# Fitting an antibody to a PRC-barrel domain

How does an antibody grip a surface where charged side chains sit among greasy ones and stretches of exposed backbone? Covering nonpolar atoms generally pays, but every polar group taken out of water needs a new partner. This site on a PRC-barrel domain-containing protein poses that problem. All structures and binding outcomes here come from computation, not experiment.

Target sequence: MPIGVSVSSPPHPGFGTRVRDRRDGRIGTIAGQLVEHDSESGRLLRRRVFVRPLGGGLEWEAGPKDLEAA

Starting antibody Fv: VH: QVQLQQSGPRLVRPSQTLSLTCAISGDSDSKGLYSLSWIRQSPSRGLEWLGRTYPHNSGLNKYAVSVESRITVNPDTSRNQFTLQLNSVTPEDTALYYCARQPLLPEPDDEPFYWGQGTLVTVSS VL: QSALTQPASVSGSPGQSITISCTGTSSDVENLGFVHWYQQHPDKAPKVLLYEDSNRSSGVSSRFSGSKSGNTASLTISGLQAEDQADYHCQSYLRDGIWVFGGGTKLTVL

Predicted starting complex, target first:
């Protein structure tokens, strides 16, 4: 974890939403996230999204802009 | 800029169905991850969320317990709009109705929420 | 009766700081998830001020800040100005993803 970054993993009412990864077409459901903030300002730096494959298997990571509604 | 434009009748008689439409314009990413909600506001109850849909996944629709037996929220992705239907209305359903769009995964420098202009609906005979 | 409790009113003088609280108060709110704050001027739709506890929406002054500890979220407005006079609403989620709003706080700038 970089110095000056705080990380949280809040629940979200939209978890379970079916998505397609625009980069390669994989389809899954949103399973979780890690939200990174600047420790001093509290400014949102990035959101790391974890997607669960429909048929099971290892979750993969995507950014919000990598994902679209499926 | 994204704009939500509401339309529908302003007067509805008791026992009828209240129907409102919310049209979304100015969106450069039509496949983005959003939820679409209806909210109403009255002096006695304040802001009251009624329900939501996800445009490409209506299986995740959710409704407030107080109206769940009477409400339907439907997306129409081909027209970039969504609707509210509230059946069997009574004068207690008189309120200012808003539609709203919320991003599922907001990012820095994005405006996360957009609200329609509001529609005052009166239920009376 | 809302699952989120806000004070009904708060007042302050120009230049002062004020804080508006939003507390989860029902068994349906086990842990207060993300909290959003809306500003609403008379005859206008609500406008998001802060999202996800502390992030300012685009164009919102740094005089507005947010925090959350336990089941209480707080909106702080520093350097009060006349145009800050408005209703302020907090919003969060029950554990099943249903939206819940606080009862609203009327801020008066004296």
């Amino acid at each position: 974890m970089p110095i000056g970054v705080s990380v949280s993993s809040p629940p979200h009412p939209g978890f379970g939403t079916r998505v397609r990864d625009r980069r390669d077409g994989r389809i899954g459901t949103i399973a979780g996230q890690l939200v990174e903030h600047d420790s001093e300002s509290g400014r949102l730096l990035r959101r790391r999204v974890f997607v669960r494959p429909l048929g099971g298997g290892l979750e993969w990571e995507a950014g919000p802009k990598d994902l679209e509604a499926a | 800029q994204v704009q939500l434009q509401q339309s529908g009748p302003r007067l509805v008689r008791p026992s009828q169905t209240l129907s409102l439409t919310c049209a979304i314009s100015g969106d450069s990413d039509s496949k983005g991850l959003y939820s679409l909600s209806w909210i109403r506001q009255s002096p006695s109850r304040g802001l009251e969320w009624l329900g939501r849909t996800y445009p490409h996944n209506s299986g995740l629709n959710k409704y407030a317990v107080s109206v769940e037996s009477r409400i339907t929220v439907n997306p129409d992705t081909s027209r970039n709009q969504f609707t509210l239907q509230l059946n069997s209305v009574t004068p207690e359903d008189t309120a200012l109705y808003y539609c709203a769009r919320q991003p599922l995964l907001p990012e820095p420098d994005d405006e996360p929420f957009y609200w329609g202009q509001g529609t005052l609906v009166t239920v009376s005979s | 009766q809302s699952a989120l409790t806000q004070p009904a009113s708060v007042s302050g003088s120009p230049g002062q700081s004020i804080t508006i609280s939003c507390t989860g108060t029902s068994s349906d709110v086990e842990n207060l998830g993300f909290v959003h704050w809306y500003q609403q001027h008379p005859d206008k739709a609500p406008k998001v001020l802060l999202y996800e506890d502390s992030n300012r929406s685009s164009g919102v002054s740094s005089r507005f800040s947010g925090s959350k500890s336990g089941n209480t979220a707080s909106l702080t407005i520093s350097g009060l100005q006349a145009e800050d006079q408005a209703d302020y609403h907090c919003q969060s989620y029950l554990r099943d993803g249903i939206w819940v709003f606080g009862g609203g706080t009327k801020l008066t700038v004296l």

H: and L: mark the heavy and light chains, and unprefixed residues belong to the target. Numbering is sequential along each chain rather than following an antibody scheme.

At the start, CDR-H3 reaches from H12 and T17 across to R47 and P64. CDR-H1 lies against L67 to A69, while the light chain meets P10, P13, L44 and R47. Each round modifies the running best.

## Round 1: H:E107D

What does shortening an acidic CDR-H3 side chain do?

Result: Predicted binding is about the same, so glutamate stays. It rests against P64 and K65, which aspartate only grazes, and H:P106 also loses its packing with R47. The extra reach seems to matter little.

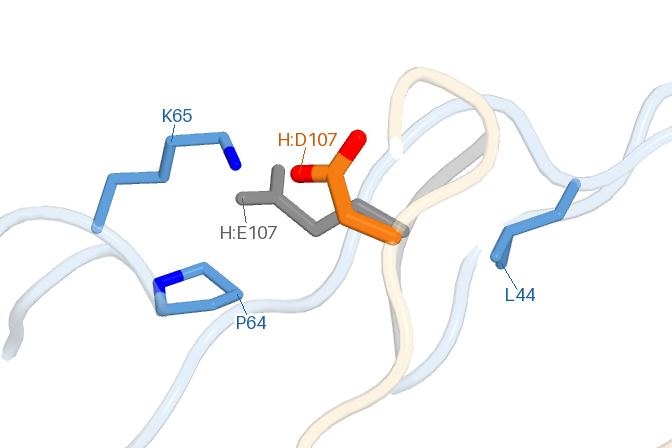
H:E107D near L44, P64 and K65, with the old side chain gray, the new one orange and target residues blue. The close-ups each come from a single predicted structure, whose polar contacts are dashed; the discussion ignores those that don't recur across predictions.

## Round 2: L:N55Q

How does a longer amide fare in CDR-L2?

Result: It is expected to help and joins the running best. Asparagine hydrogen-bonds to the backbone of L44. Glutamine keeps that bond, adds another to the backbone of G42 and settles against R43 and L44. Its extra methylene probably brings the amide within reach of more of this loop.

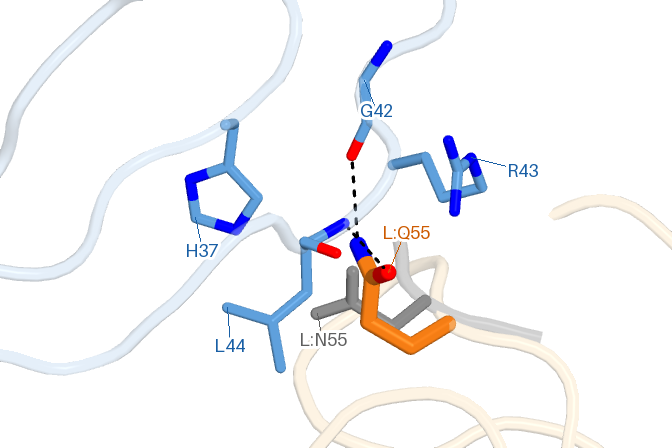
L:N55Q beside H37, G42, R43 and L44.

## Round 3: H:E107Q/H:D110Q

What if two CDR-H3 acids become neutral amides?

Result: The prediction is level, and neither is kept. H:Q107 holds on to P64 but not K65, and position H:110 loses its faint contact with K65. Attraction to that lysine appears to contribute little.

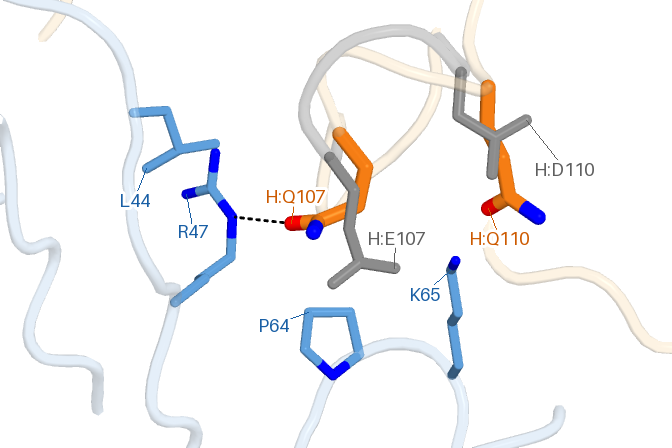
H:E107Q/H:D110Q with L44, R47, P64 and K65.

## Round 4: H:Y54F/L:Q55W

What comes of removing a CDR-H2 hydroxyl and placing tryptophan in CDR-L2?

Result: The pair is disfavored by the calculation and dropped. Tryptophan still touches L44 but gives up glutamine's backbone hydrogen bonds, a plausible cost. H:F54 grazes only T17, where tyrosine also brushed P13 and G14. Elsewhere, L:F34 gains V35, while H:P106 and H:P108 lose packing against R47 and L44, respectively.

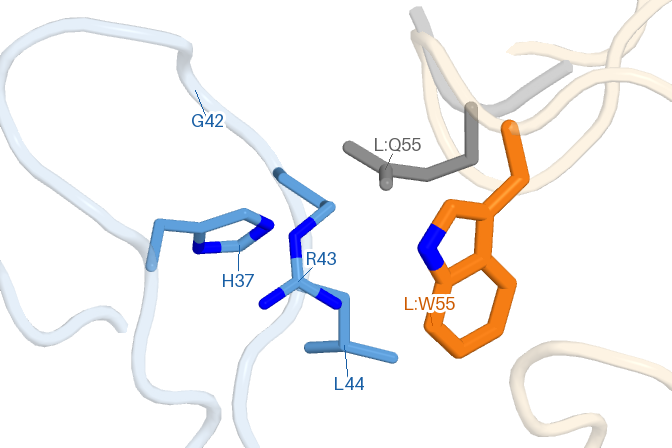
L:Q55W beside H37, G42, R43 and L44.

## Round 5: H:Y54F/H:N57D

How does the same phenylalanine do alongside a new CDR-H2 acid?

Result: Predicted binding hardly moves, and the running best stands. H:F54 skims P13, G14 and T17 as tyrosine does, while H:D57 loses asparagine's light touch on T17 and R18. The hydroxyl looks dispensable, which casts suspicion on tryptophan in round 4.

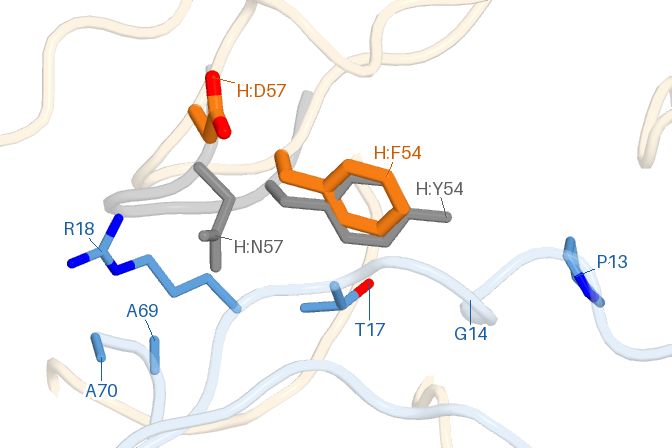
H:Y54F/H:N57D near P13, G14, T17 and R18.

## Round 6: H:L33V/H:P108E

What about a smaller CDR-H1 hydrophobe and an acid in place of a CDR-H3 proline?

Result: The calculation gives a tie, and neither carries forward. Valine retains V19, E68 and A69 but loses L67, while glutamate retains L44 but loses L45. Among other shifts, a salt bridge forms between H:K31 and E68 as the one between H:D29 and R22 breaks, so gains may offset losses.

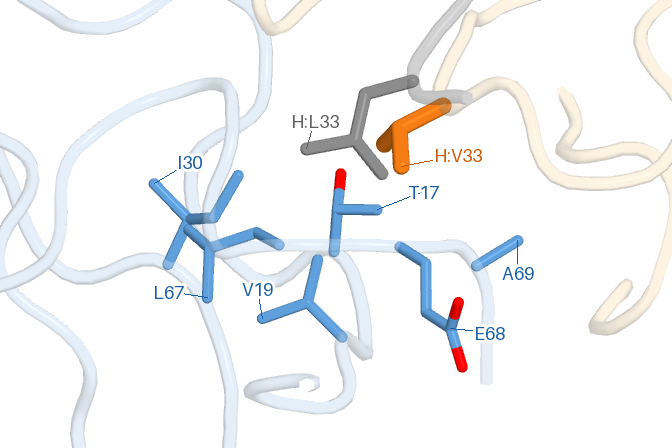
H:L33V among V19, L67, E68 and A69.

## Round 7: H:Q102E

Does adding a negative charge early in CDR-H3 matter?

Result: It brings a predicted gain and enters the running best. Neither side chain makes steady contact with the target. Elsewhere, L:F34 gains V35, L:S54 bonds to the G42 backbone, and H:K31 no longer sits near the like-charged R20. However, H:D29 loses its salt bridge to R22 and H:L33 loses V19. An acid may suit this arginine-rich target, but no direct contact explains the gain.

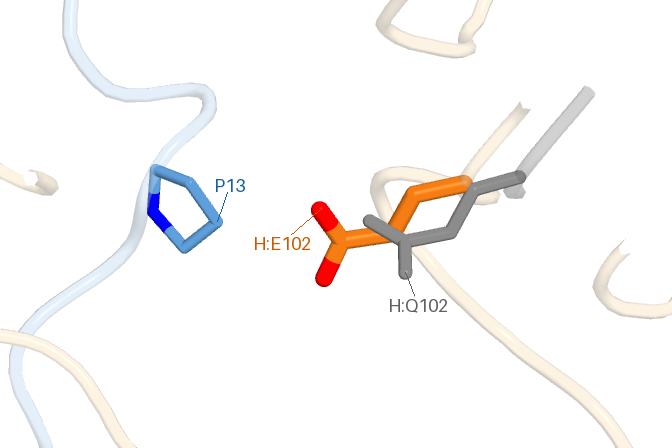
H:Q102E with P13.

## Round 8: L:G97L

What happens when a CDR-L3 glycine becomes leucine?

Result: No real change is predicted, so glycine remains. Leucine lies against P11, H12 and P13, where glycine has no steady contact. Touching more of the target does not automatically improve a design.

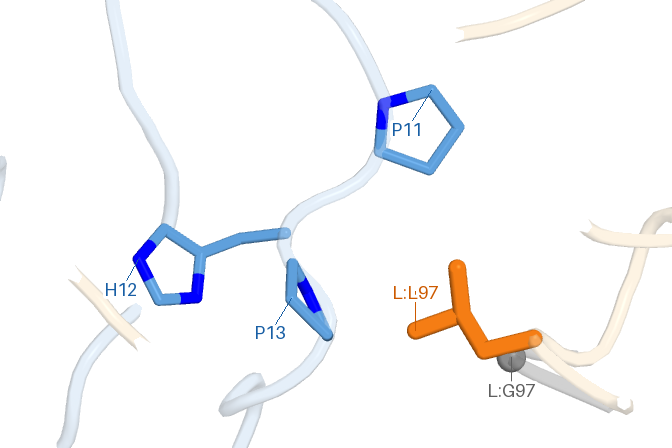
L:G97L beside P11, H12 and P13.

## Round 9: H:P106A

How does alanine compare with proline in the middle of CDR-H3?

Result: It comes out far behind in the prediction and is discarded. The backbone hydrogen bond to R47 survives, but the ring's packing against that arginine disappears. New contacts of H:R52 with P13 and H:L104 with T17 do not compensate. Proline restricts the backbone, so it may also hold the loop in shape.

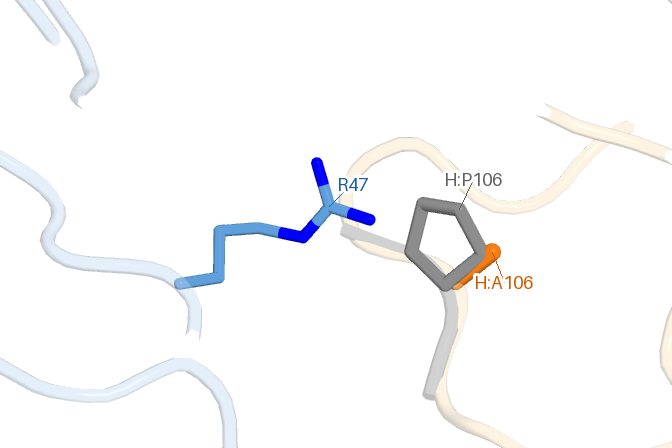
H:P106A next to R47.

## Round 10: H:L60G/L:F34L

What follows from trimming side chains in both CDR-H2 and CDR-L1?

Result: The pair is predicted to improve binding, and both are kept. Glycine gives up leucine's glancing contact with G16 and T17, and L:L34 keeps P10 while releasing V35 and H37. H:S58 gains a backbone-to-backbone hydrogen bond with R18 and H:L104 meets T17, although the bonds from H:L104 to H12 and L:S54 to G42 vanish. Glycine's flexibility might let CDR-H2 approach the target strand, but neither substitution is tested alone.

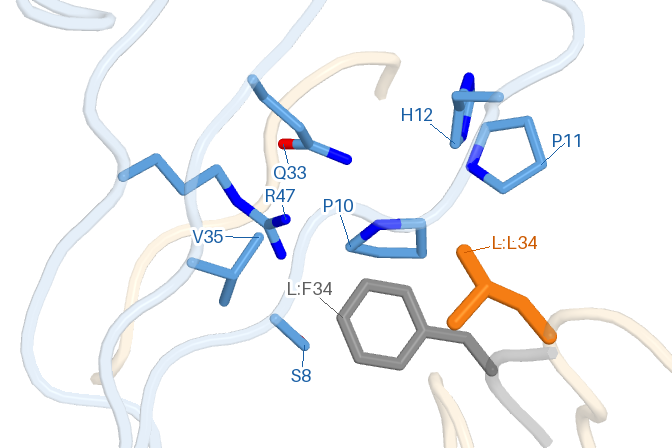
L:F34L near P10, H12, Q33 and V35.

## Round 11: H:P106A/L:L34F

What if the CDR-H3 alanine is paired with a return to phenylalanine in CDR-L1?

Result: This is a predicted loss, and the running best is unchanged. Phenylalanine regains V35 alongside P10. Alanine again keeps the hydrogen bond to R47 without the packing, consistent with round 9.

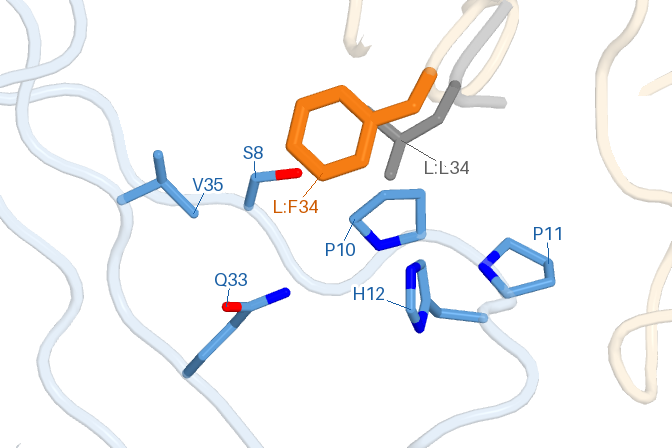
L:L34F near P10, H12, Q33 and V35.

## Round 12: H:P112V

Does exchanging a later CDR-H3 proline for valine make a difference?

Result: The designs are about even in the prediction, so proline stays. Neither residue steadily touches the target, which may explain why this position is more tolerant than H:106.

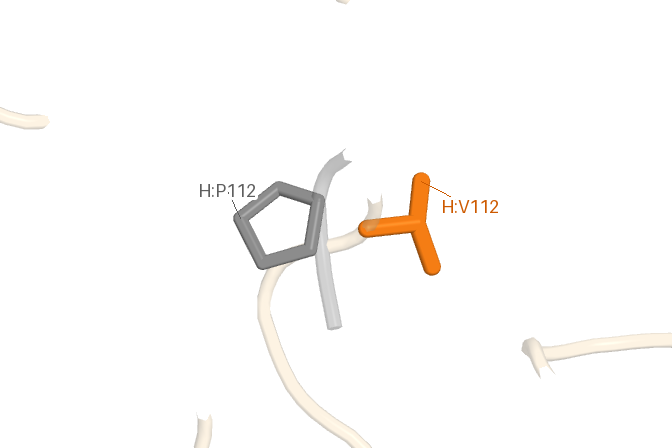
H:P112V, with no target residue close enough to draw.

## Round 13: L:S54A

What does removing a CDR-L2 hydroxyl do?

Result: The computed effect is neutral, and serine is retained. By now it only brushes G42, so alanine probably has little to forfeit by losing that contact. H:K31 also slips away from R22.

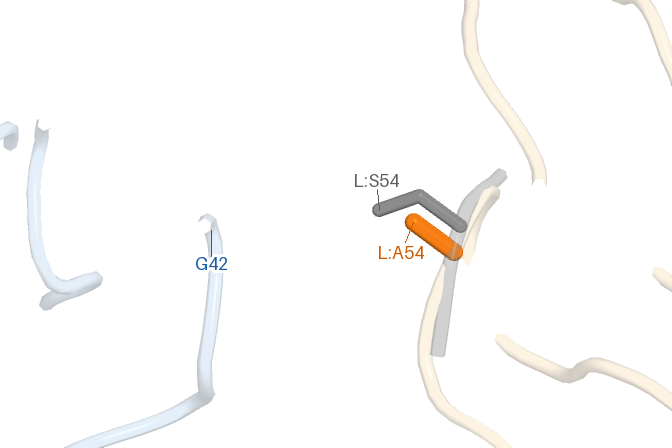
L:S54A near G42.

## Round 14: H:L104N/L:Q55L

How about trading leucine for an amide in CDR-H3, and the reverse in CDR-L2?

Result: The pair is expected to hurt badly and is rejected. H:N104 keeps G14 and gains a backbone hydrogen bond to H12, but loses T17. L:L55 touches L44, yet loses R43 and has no amide to bond with the G42 and L44 backbone. New contacts elsewhere with T17, I30 and H12 do not rescue the design. Either substitution could be responsible.

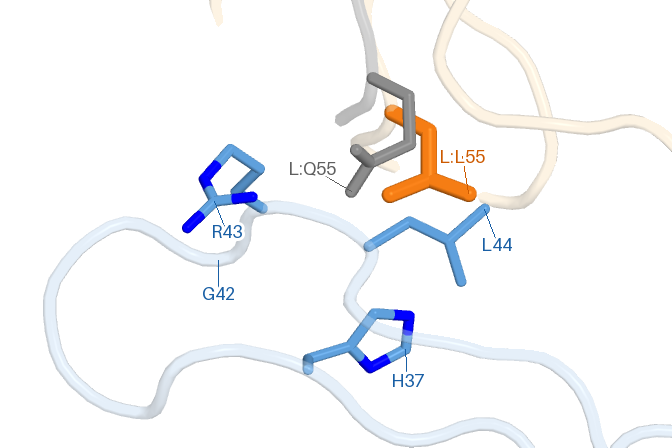
L:Q55L beside H37, G42, R43 and L44.

## Round 15: H:S58M/H:L104W

What do bulkier side chains in CDR-H2 and CDR-H3 bring?

Result: A large predicted loss rules the pair out. Methionine touches A70, but serine's backbone pairing with R18 is gone. Tryptophan keeps T17 and trades G14 for H12 and I30, with a backbone bond to H12. Contacts shift widely: H:D29 regains R22, for example, while H:L33 loses A69 and L:L34 loses P10. The added bulk may change how the antibody sits.

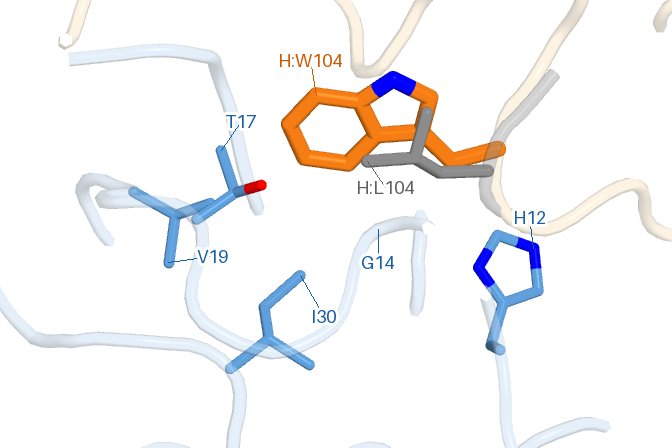
H:L104W among H12, G14, T17, V19 and I30.

## Round 16: L:E30R/L:G97L

How does a CDR-L1 charge reversal combine with the CDR-L3 leucine?

Result: Together they are predicted to impair binding, and neither is adopted. Leucine rests on H12 and P13, where glycine only grazes P13, and H:E107 gains a salt bridge to K65. Position L:30 has no steady contact either way. Since leucine alone is neutral in an earlier design, the added positive charge is a suspect, though the contacts do not explain the loss.

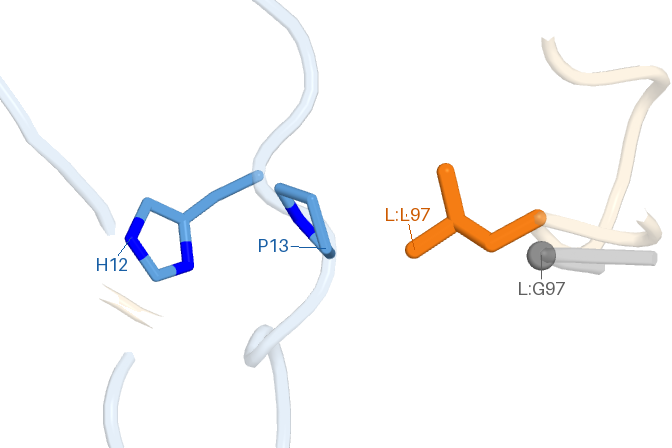
L:G97L beside H12 and P13.

## The design with H:L60G/H:Q102E/L:F34L/L:N55Q

The overall best combines the substitutions from rounds 2, 7 and 10. It comes out far ahead of the start in the prediction, with a confidently modelled interface.

Final sequence: VH: QVQLQQSGPRLVRPSQTLSLTCAISGDSDSKGLYSLSWIRQSPSRGLEWLGRTYPHNSGGNKYAVSVESRITVNPDTSRNQFTLQLNSVTPEDTALYYCAREPLLPEPDDEPFYWGQGTLVTVSS VL: QSALTQPASVSGSPGQSITISCTGTSSDVENLGLVHWYQQHPDKAPKVLLYEDSQRSSGVSSRFSGSKSGNTASLTISGLQAEDQADYHCQSYLRDGIWVFGGGTKLTVL

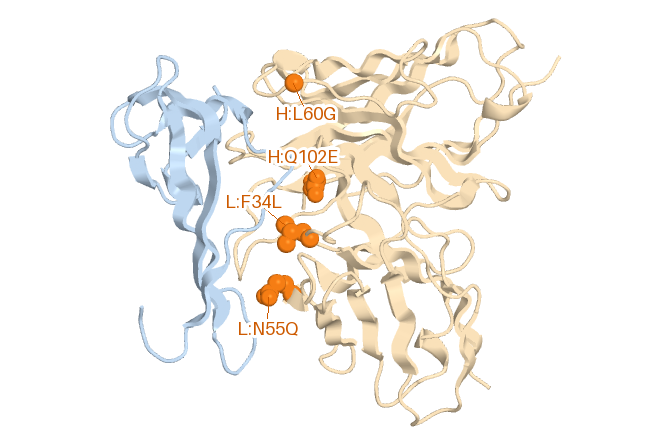
The whole final complex, with the target pale blue, the binder pale orange and side chains that differ from the start as orange spheres.

## What this target wants from a binder

The predictions favor a nonpolar CDR-H3 core, with H:L104 against G14 and T17, H:L105 against R47, V49 and P64, and H:P106 against R47. The proline has the clearest support. Around this core, L:E52 pairs with R47, H:L33 covers L67 to A69, and L:L34 and L:Y93 meet P10 and P13.

At the edges, the favored designs hydrogen-bond to the target's backbone. Position L:55 does best with an amide long enough to reach G42 and L44, while H:S58 and H:K31 use their own backbones to pair with R18 and A69. The calculation also prefers an acid at H:102, and glycine at H:60 together with leucine at L:34.

The predictions argue against alanine at H:106. With less certainty, because they appear only in pairs, they also disfavor hydrophobes at L:55, asparagine or tryptophan at H:104, methionine at H:58 and arginine at L:30.